Nanobody mutants against a GspB C-terminal domain protein

The target is a type II secretion system protein GspB C-terminal domain-containing protein from Betaproteobacteria.

Target sequence: MPTFSELPVPIQQEIPSLSISAHAYSPVPRERLVGINDRVLREGAEAAPGLVLEQITPEGMIMSYKGYRFRRGVR

Starting nanobody, numbered sequentially: QVQLQESGGGLVQAGGSLRLSCAGSGRLSDFFMIAWFRQAPGKEREFVSSIFRESGYTVYRDSVKGRFTIARDNAANAVYLQMNSLKPEDTAVYYCAALDEGGEHFYWGQGTQVTVSS

Here is the predicted structure of the unmutated complex.
Amino acid sequence: MPTFSELPVPIQQEIPSLSISAHAYSPVPRERLVGINDRVLREGAEAAPGLVLEQITPEGMIMSYKGYRFRRGVR
Amino acid sequence: QVQLQESGGGLVQAGGSLRLSCAGSGRLSDFFMIAWFRQAPGKEREFVSSIFRESGYTVYRDSVKGRFTIARDNAANAVYLQMNSLKPEDTAVYYCAALDEGGEHFYWGQGTQVTVSS
């Protein structure tokens, strides 16, 4: 699965800038969350129109946009 | 709805320790999650640590693991952040935050200043 930077450049340019303020992973699925642009998102939520937070992982998250699934890290 | 108030900030030498406290106008144990965030001058607010109500599971930002400990005291209606081995880069305003189950936004405290001198 590609990282964000491995996506086609036009796709990268369509995805809005994300400010990741929090990343909490837990073995309990309902306790997984990511803070993006001052919103708390859970698995399945849209971070922006067409940009879906598919999974929260220990290392970051898996997102999808226009049929592209990709990994994104957190700092 | 809830009012959060941090305390315990101050000036400390590098290598020192501080304990921050978060108190609330309502019961903190009713929230899905209580977290600590921090914001240094000119930077975005960043997550530090959290504790979940149901599981008690704790999460830490990588740069503070092994140095900071979040703890809950339900009898005192408080959540603490014990900060050991402090570094100048830990200098920031520290905020307590609470999240309702299913909530999309944190409730924020006023913040407490922590300054670590080299």

Every structure here, and every gain or loss in binding, is computed rather than measured.

The first mutant, Y57L+V59S+E101D, is predicted to bind more weakly than the starting nanobody. Originally, Tyr57 and Val59 in CDR2 cover target Ala24, Ser26 and Pro27, while Glu101 in CDR3 forms a salt bridge with target Arg30. The smaller replacements may fall short of these partners, but no reliable pose emerges to show which swap matters.

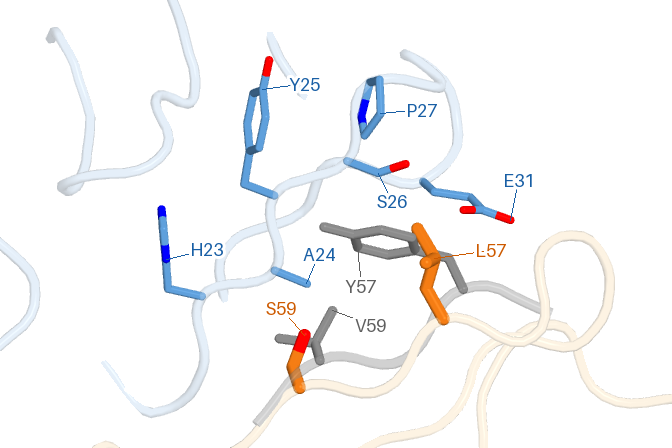
Y57L and V59S near target Ala24, Ser26 and Pro27, with old side chains gray, new ones orange and target residues blue. Dashes in these pictures mark polar contacts in a single prediction; the text goes by what most predictions agree on, which may be fewer bonds.

F52S is predicted to boost binding. Phe52 in CDR2 rests against target Glu31; serine keeps that contact and adds a hydrogen bond, which may outweigh the loss of the one between binder Glu44 and target Ser19. This mutant becomes the parent sequence.

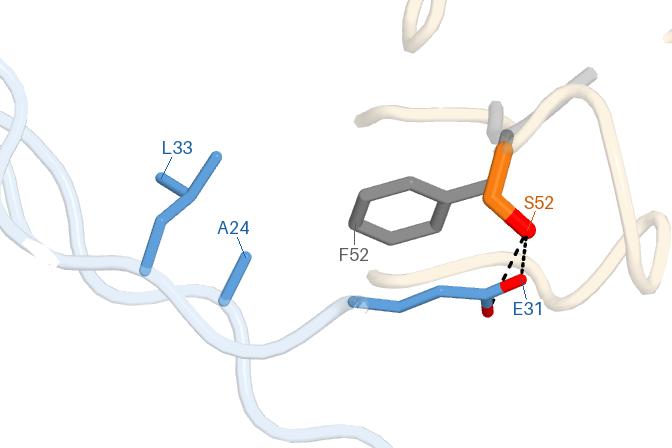
F52S beside target Ala24, Glu31 and Leu33.

H105Y is expected to reduce affinity sharply. His105 in CDR3 hydrogen-bonds to the backbone of target Asp38, a link the longer tyrosine may be unable to reproduce. The mutant cannot be placed with confidence and is set aside.

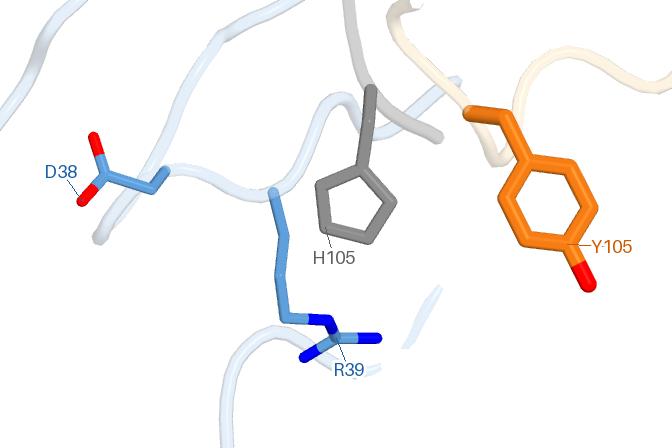
H105Y near target Asp38 and Arg39.

S52F+V59F+H105Y is computed to be favorable. Where Val59 touched only target Ala24, Phe59 spreads across His23, Ala24, Tyr25 and Pro58. The restored Phe52 gives up serine's hydrogen bond but lies against target Ala24, Tyr25, Ser26 and Glu31. Tyr105 finds no steady partner, and backbone bonds to target Ser21 and Val40 disappear. Broader aromatic packing plausibly covers these costs, though the swaps are not tested separately here. All three enter the parent sequence.

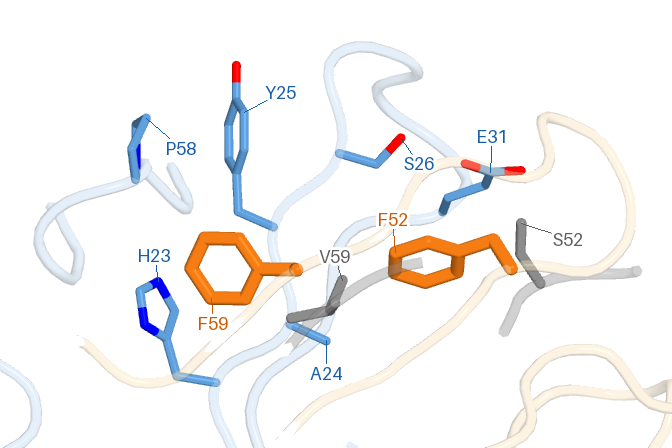
V59F and S52F with target His23, Ala24, Tyr25, Glu31 and Pro58.

F52Y is predicted to diminish binding. Tyrosine hydrogen-bonds to the backbone of target Ala24 and Glu31, but loses phenylalanine's packing against Ala24 and Tyr25. The new bonds may not repay the cost of stripping water from the hydroxyl and shifting the ring, even though CDR3 regains contacts. Phe52 stays.

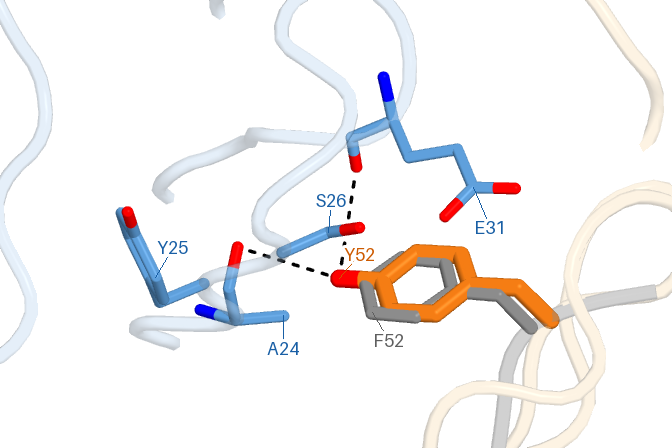
F52Y among target Ala24, Tyr25, Ser26 and Glu31.

With Y57D, a large drop in affinity is expected. The parent's Tyr57 lies along target Tyr25, Ser26 and Pro27, an uncharged stretch that probably suits a broad ring better than a short carboxylate. The mutant yields no dependable complex.

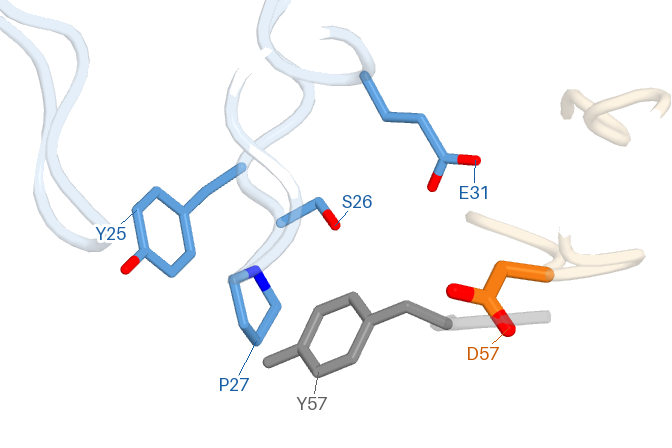
Y57D beside target Tyr25, Ser26 and Pro27.

F52I+Y57I+F59L is predicted to be very harmful. The parent's rings at these positions together cover the target from His23 to Pro27. Their replacements are all hydrophobic, yet no convincing pose forms, suggesting that the size and flatness of at least some of the rings matter.

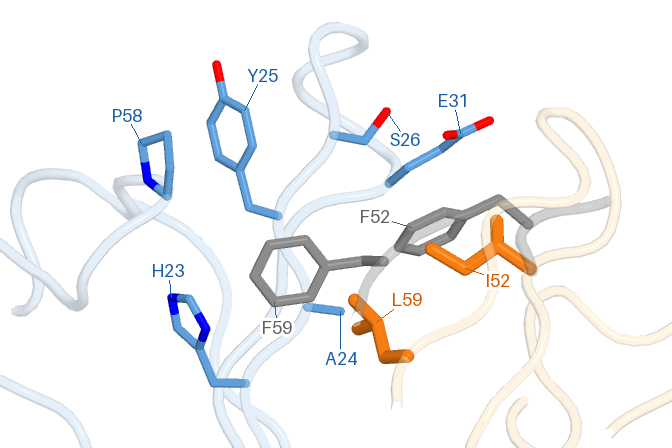
F59L and F52I near target His23, Ala24, Tyr25 and Glu31.

The S50L+G103H mutant is predicted to bind far more weakly. In the parent, Ser50 in CDR2 only grazes target Ala24, and Gly103 in CDR3 brushes target Val40 and Arg42. Larger residues might crowd either spot, but without a trustworthy pose this remains a guess.

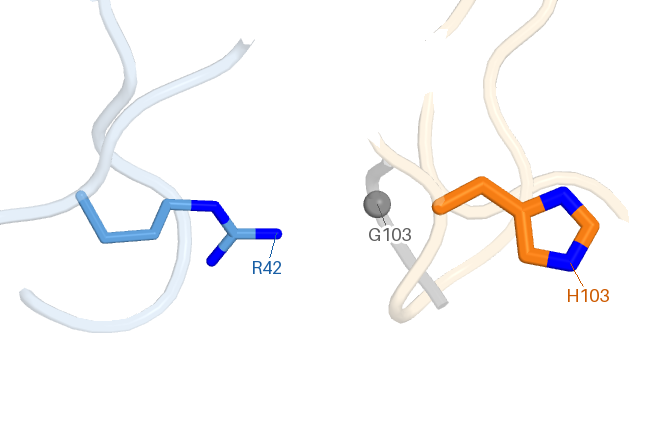
G103H near target Arg42, with the mutant laid onto the parent's pose.

F32Y+S55G+F106S is computed to be strongly unfavorable. Phe32 in CDR1 leans on target Glu31 and Arg42, Ser55 in CDR2 hydrogen-bonds to that same Glu31, and Phe106 in CDR3 covers target Val40. Removing the serine hydroxyl and the Phe106 ring could weaken both loops' hold, although the mutant's placement is too uncertain to apportion blame.

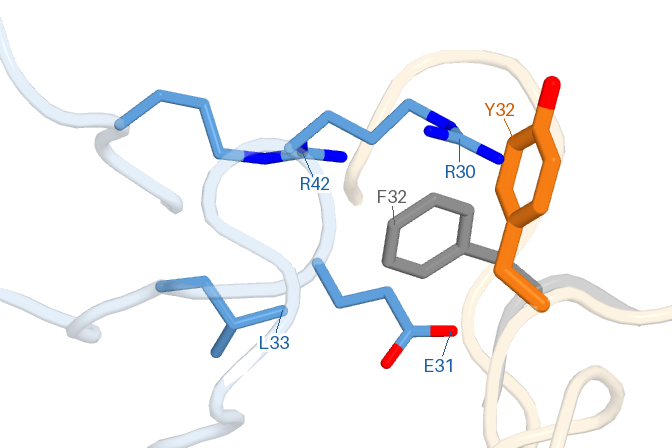
F32Y near target Arg30, Glu31 and Arg42, with the mutant superimposed on the parent's pose.

L99V+G103R is expected to reduce affinity. Leu99 in CDR3 lightly touches target Leu33 and Val40, whereas the shorter valine reaches only Leu33. Arg103 gains no firm contact and brings positive charge toward target Arg42, a possible penalty. Binder Glu104 does gain a salt bridge to target Arg39 and a backbone bond to Val40, so the contacts do not fully explain the decline.

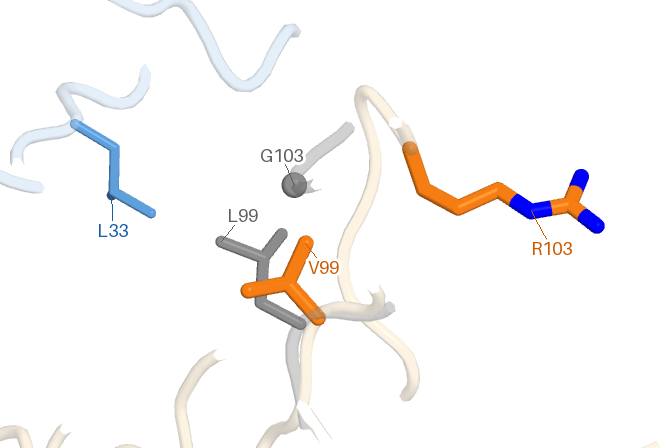
G103R and L99V with target Leu33, the parent binder laid onto the mutant's pose.

F59V+E104T is predicted to diminish binding greatly. Valine keeps target Ala24 but lets go of His23, Tyr25 and Pro58, and binder Phe47 and Phe52 also slip off Ala24. Thr104 makes a backbone hydrogen bond with target Val40, which Glu104 only skimmed. The lost aromatic packing looks the likelier cause, and neither swap is kept.

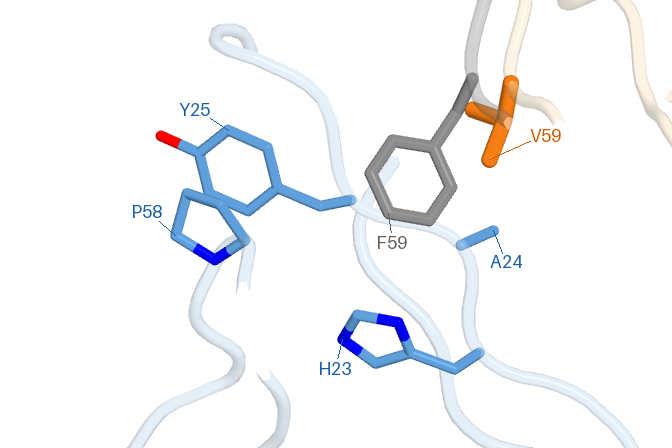
F59V facing target His23, Ala24, Tyr25 and Pro58.

For S50I, the computed effect is highly unfavorable. Isoleucine presses against target Ala24, which serine hardly reached, while binder Phe47 and Phe52 lose their contact with it. The added bulk appears to displace its neighbors, and renewed framework bonds to target Ser19 and Ser21 do not compensate.

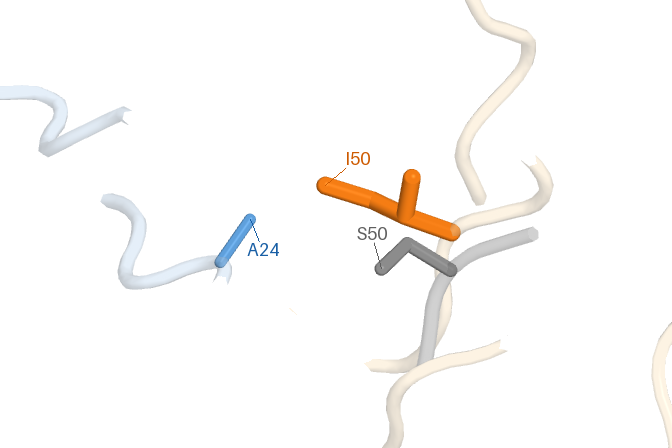
S50I next to target Ala24.

The S50Y mutant is predicted to bind much more weakly. Tyr50 meets target Ala24 and hydrogen-bonds to the backbone of Tyr25, but binder Phe52 loses both of those partners. Together with the isoleucine result, this suggests that Ser50 is useful because it leaves room for the surrounding rings.

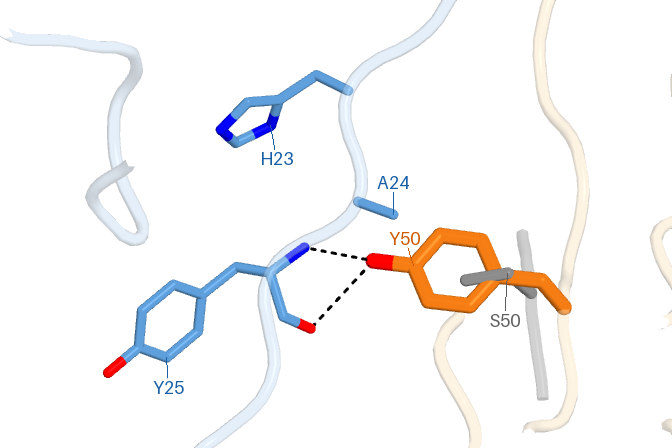
S50Y alongside target His23, Ala24 and Tyr25.

E54D+E104T is expected to enhance affinity. Glu54 in CDR2 scarcely engages the target, whereas the shorter Asp54 forms a salt bridge with target Arg30, despite sitting near the like-charged Glu31. Thr104 pairs backbone to backbone with target Val40. Elsewhere in CDR3, Leu99 settles on that valine, Glu101 bridges to target Arg30, and Tyr105 meets target Arg39. These gains seem to outweigh lost packing between Phe32 and target Arg42, and between Phe52 and target Tyr25. Neither swap can be credited alone, and both join the parent sequence.

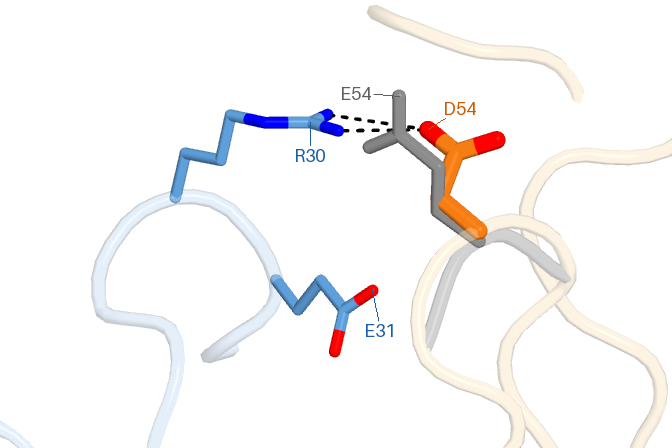
E54D beside target Arg30 and Glu31.

F52E+L99E+G102T is predicted to be severely harmful. Carboxylates replace Phe52, which contacts target Ala24, Ser26 and Glu31, and Leu99, which contacts target Val40. Repulsion from Glu31 and charge against a nonpolar surface are likely costs, while replacing Gly102, near target Arg42, could restrict the loop. No credible pose is available to check these ideas.

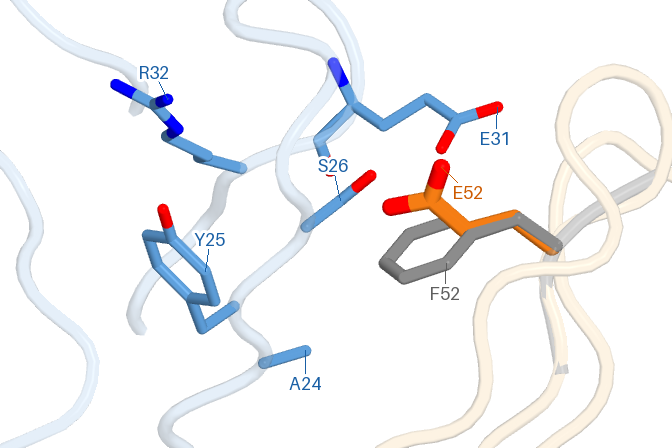
F52E near target Ala24, Ser26 and Glu31, with the mutant overlaid on the parent's pose.

A steep loss of affinity is expected from F32E+L99W+T104V. Glutamate puts negative charge where Phe32 touched target Glu31, and tryptophan may be too large for Leu99's place on target Val40. Valine could in principle keep Thr104's backbone bond, but the mutant's binding mode is unresolved.

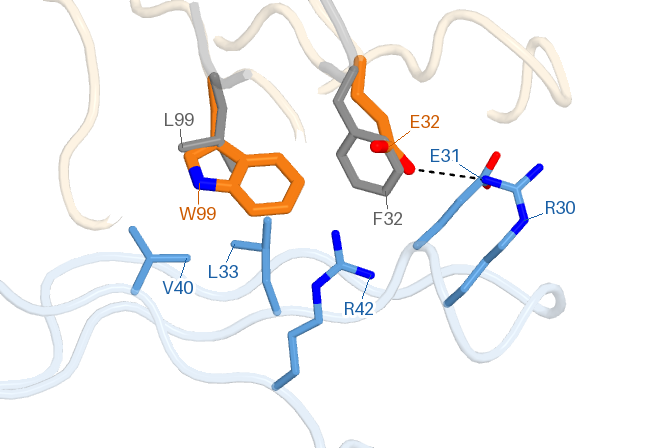
L99W and F32E with target Glu31, Leu33, Val40 and Arg42.

F52Y+S55R+F59L is computed to be very unfavorable. Tyr52 bonds to the backbone of target Glu31, and Arg55 trades serine's hydrogen bonds to Glu31 for a salt bridge with it and a bond to target Ser26. However, position 52 loses target Ala24 and Ser26, Leu59 retains only Ala24, and binder Phe47 and Tyr57 also shed packing. The new polar links apparently cannot replace that coverage.

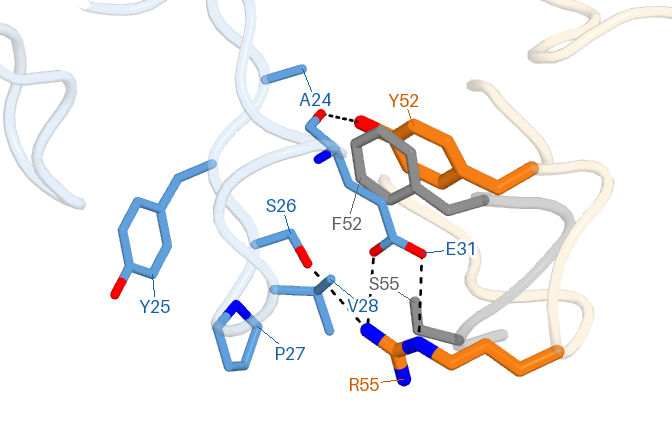
F52Y and S55R near target Ala24, Ser26 and Glu31.

The best design overall carries E54D+V59F+E104T+H105Y, with position 52 back at its original phenylalanine. It has a confidently modelled interface and is predicted to bind far more tightly than the starting nanobody.

Final sequence: QVQLQESGGGLVQAGGSLRLSCAGSGRLSDFFMIAWFRQAPGKEREFVSSIFRDSGYTFYRDSVKGRFTIARDNAANAVYLQMNSLKPEDTAVYYCAALDEGGTYFYWGQGTQVTVSS

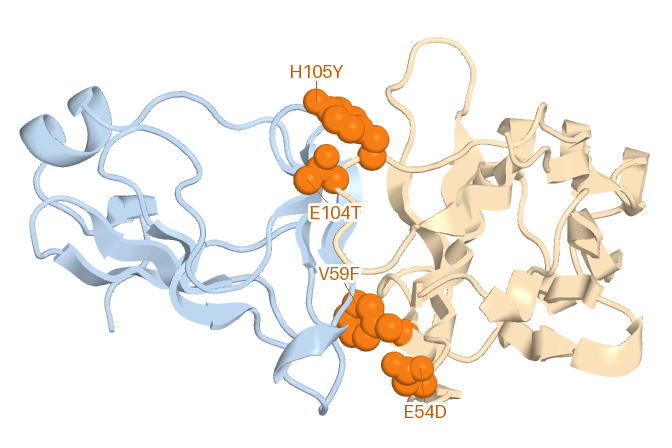
The whole final complex, with the target pale blue, the binder pale orange and side chains that differ from the start as orange spheres.

The predictions favor a binder that covers the target from Ala22 to Pro27 with aromatic rings: Phe37 and Phe47 from the framework, and Phe52, Tyr57 and Phe59 from CDR2, with a small Ser50 leaving them room. Position 52 seems to depend on context, since serine beats phenylalanine in the starting sequence. Short polar side chains suit the neighboring charges, with Ser55 bonding to target Glu31 and Asp54 joining the longer Glu101 at target Arg30. Around target Val40, the favored arrangement is hydrophobic Leu99 and Phe106, backbone pairing through Thr104, and glycine at 103. The predictions argue against bulk at 50, tyrosine at 52 and, mostly on the evidence of combined swaps, aliphatic replacements for the CDR2 rings or acidic residues at 32, 52, 57 and 99.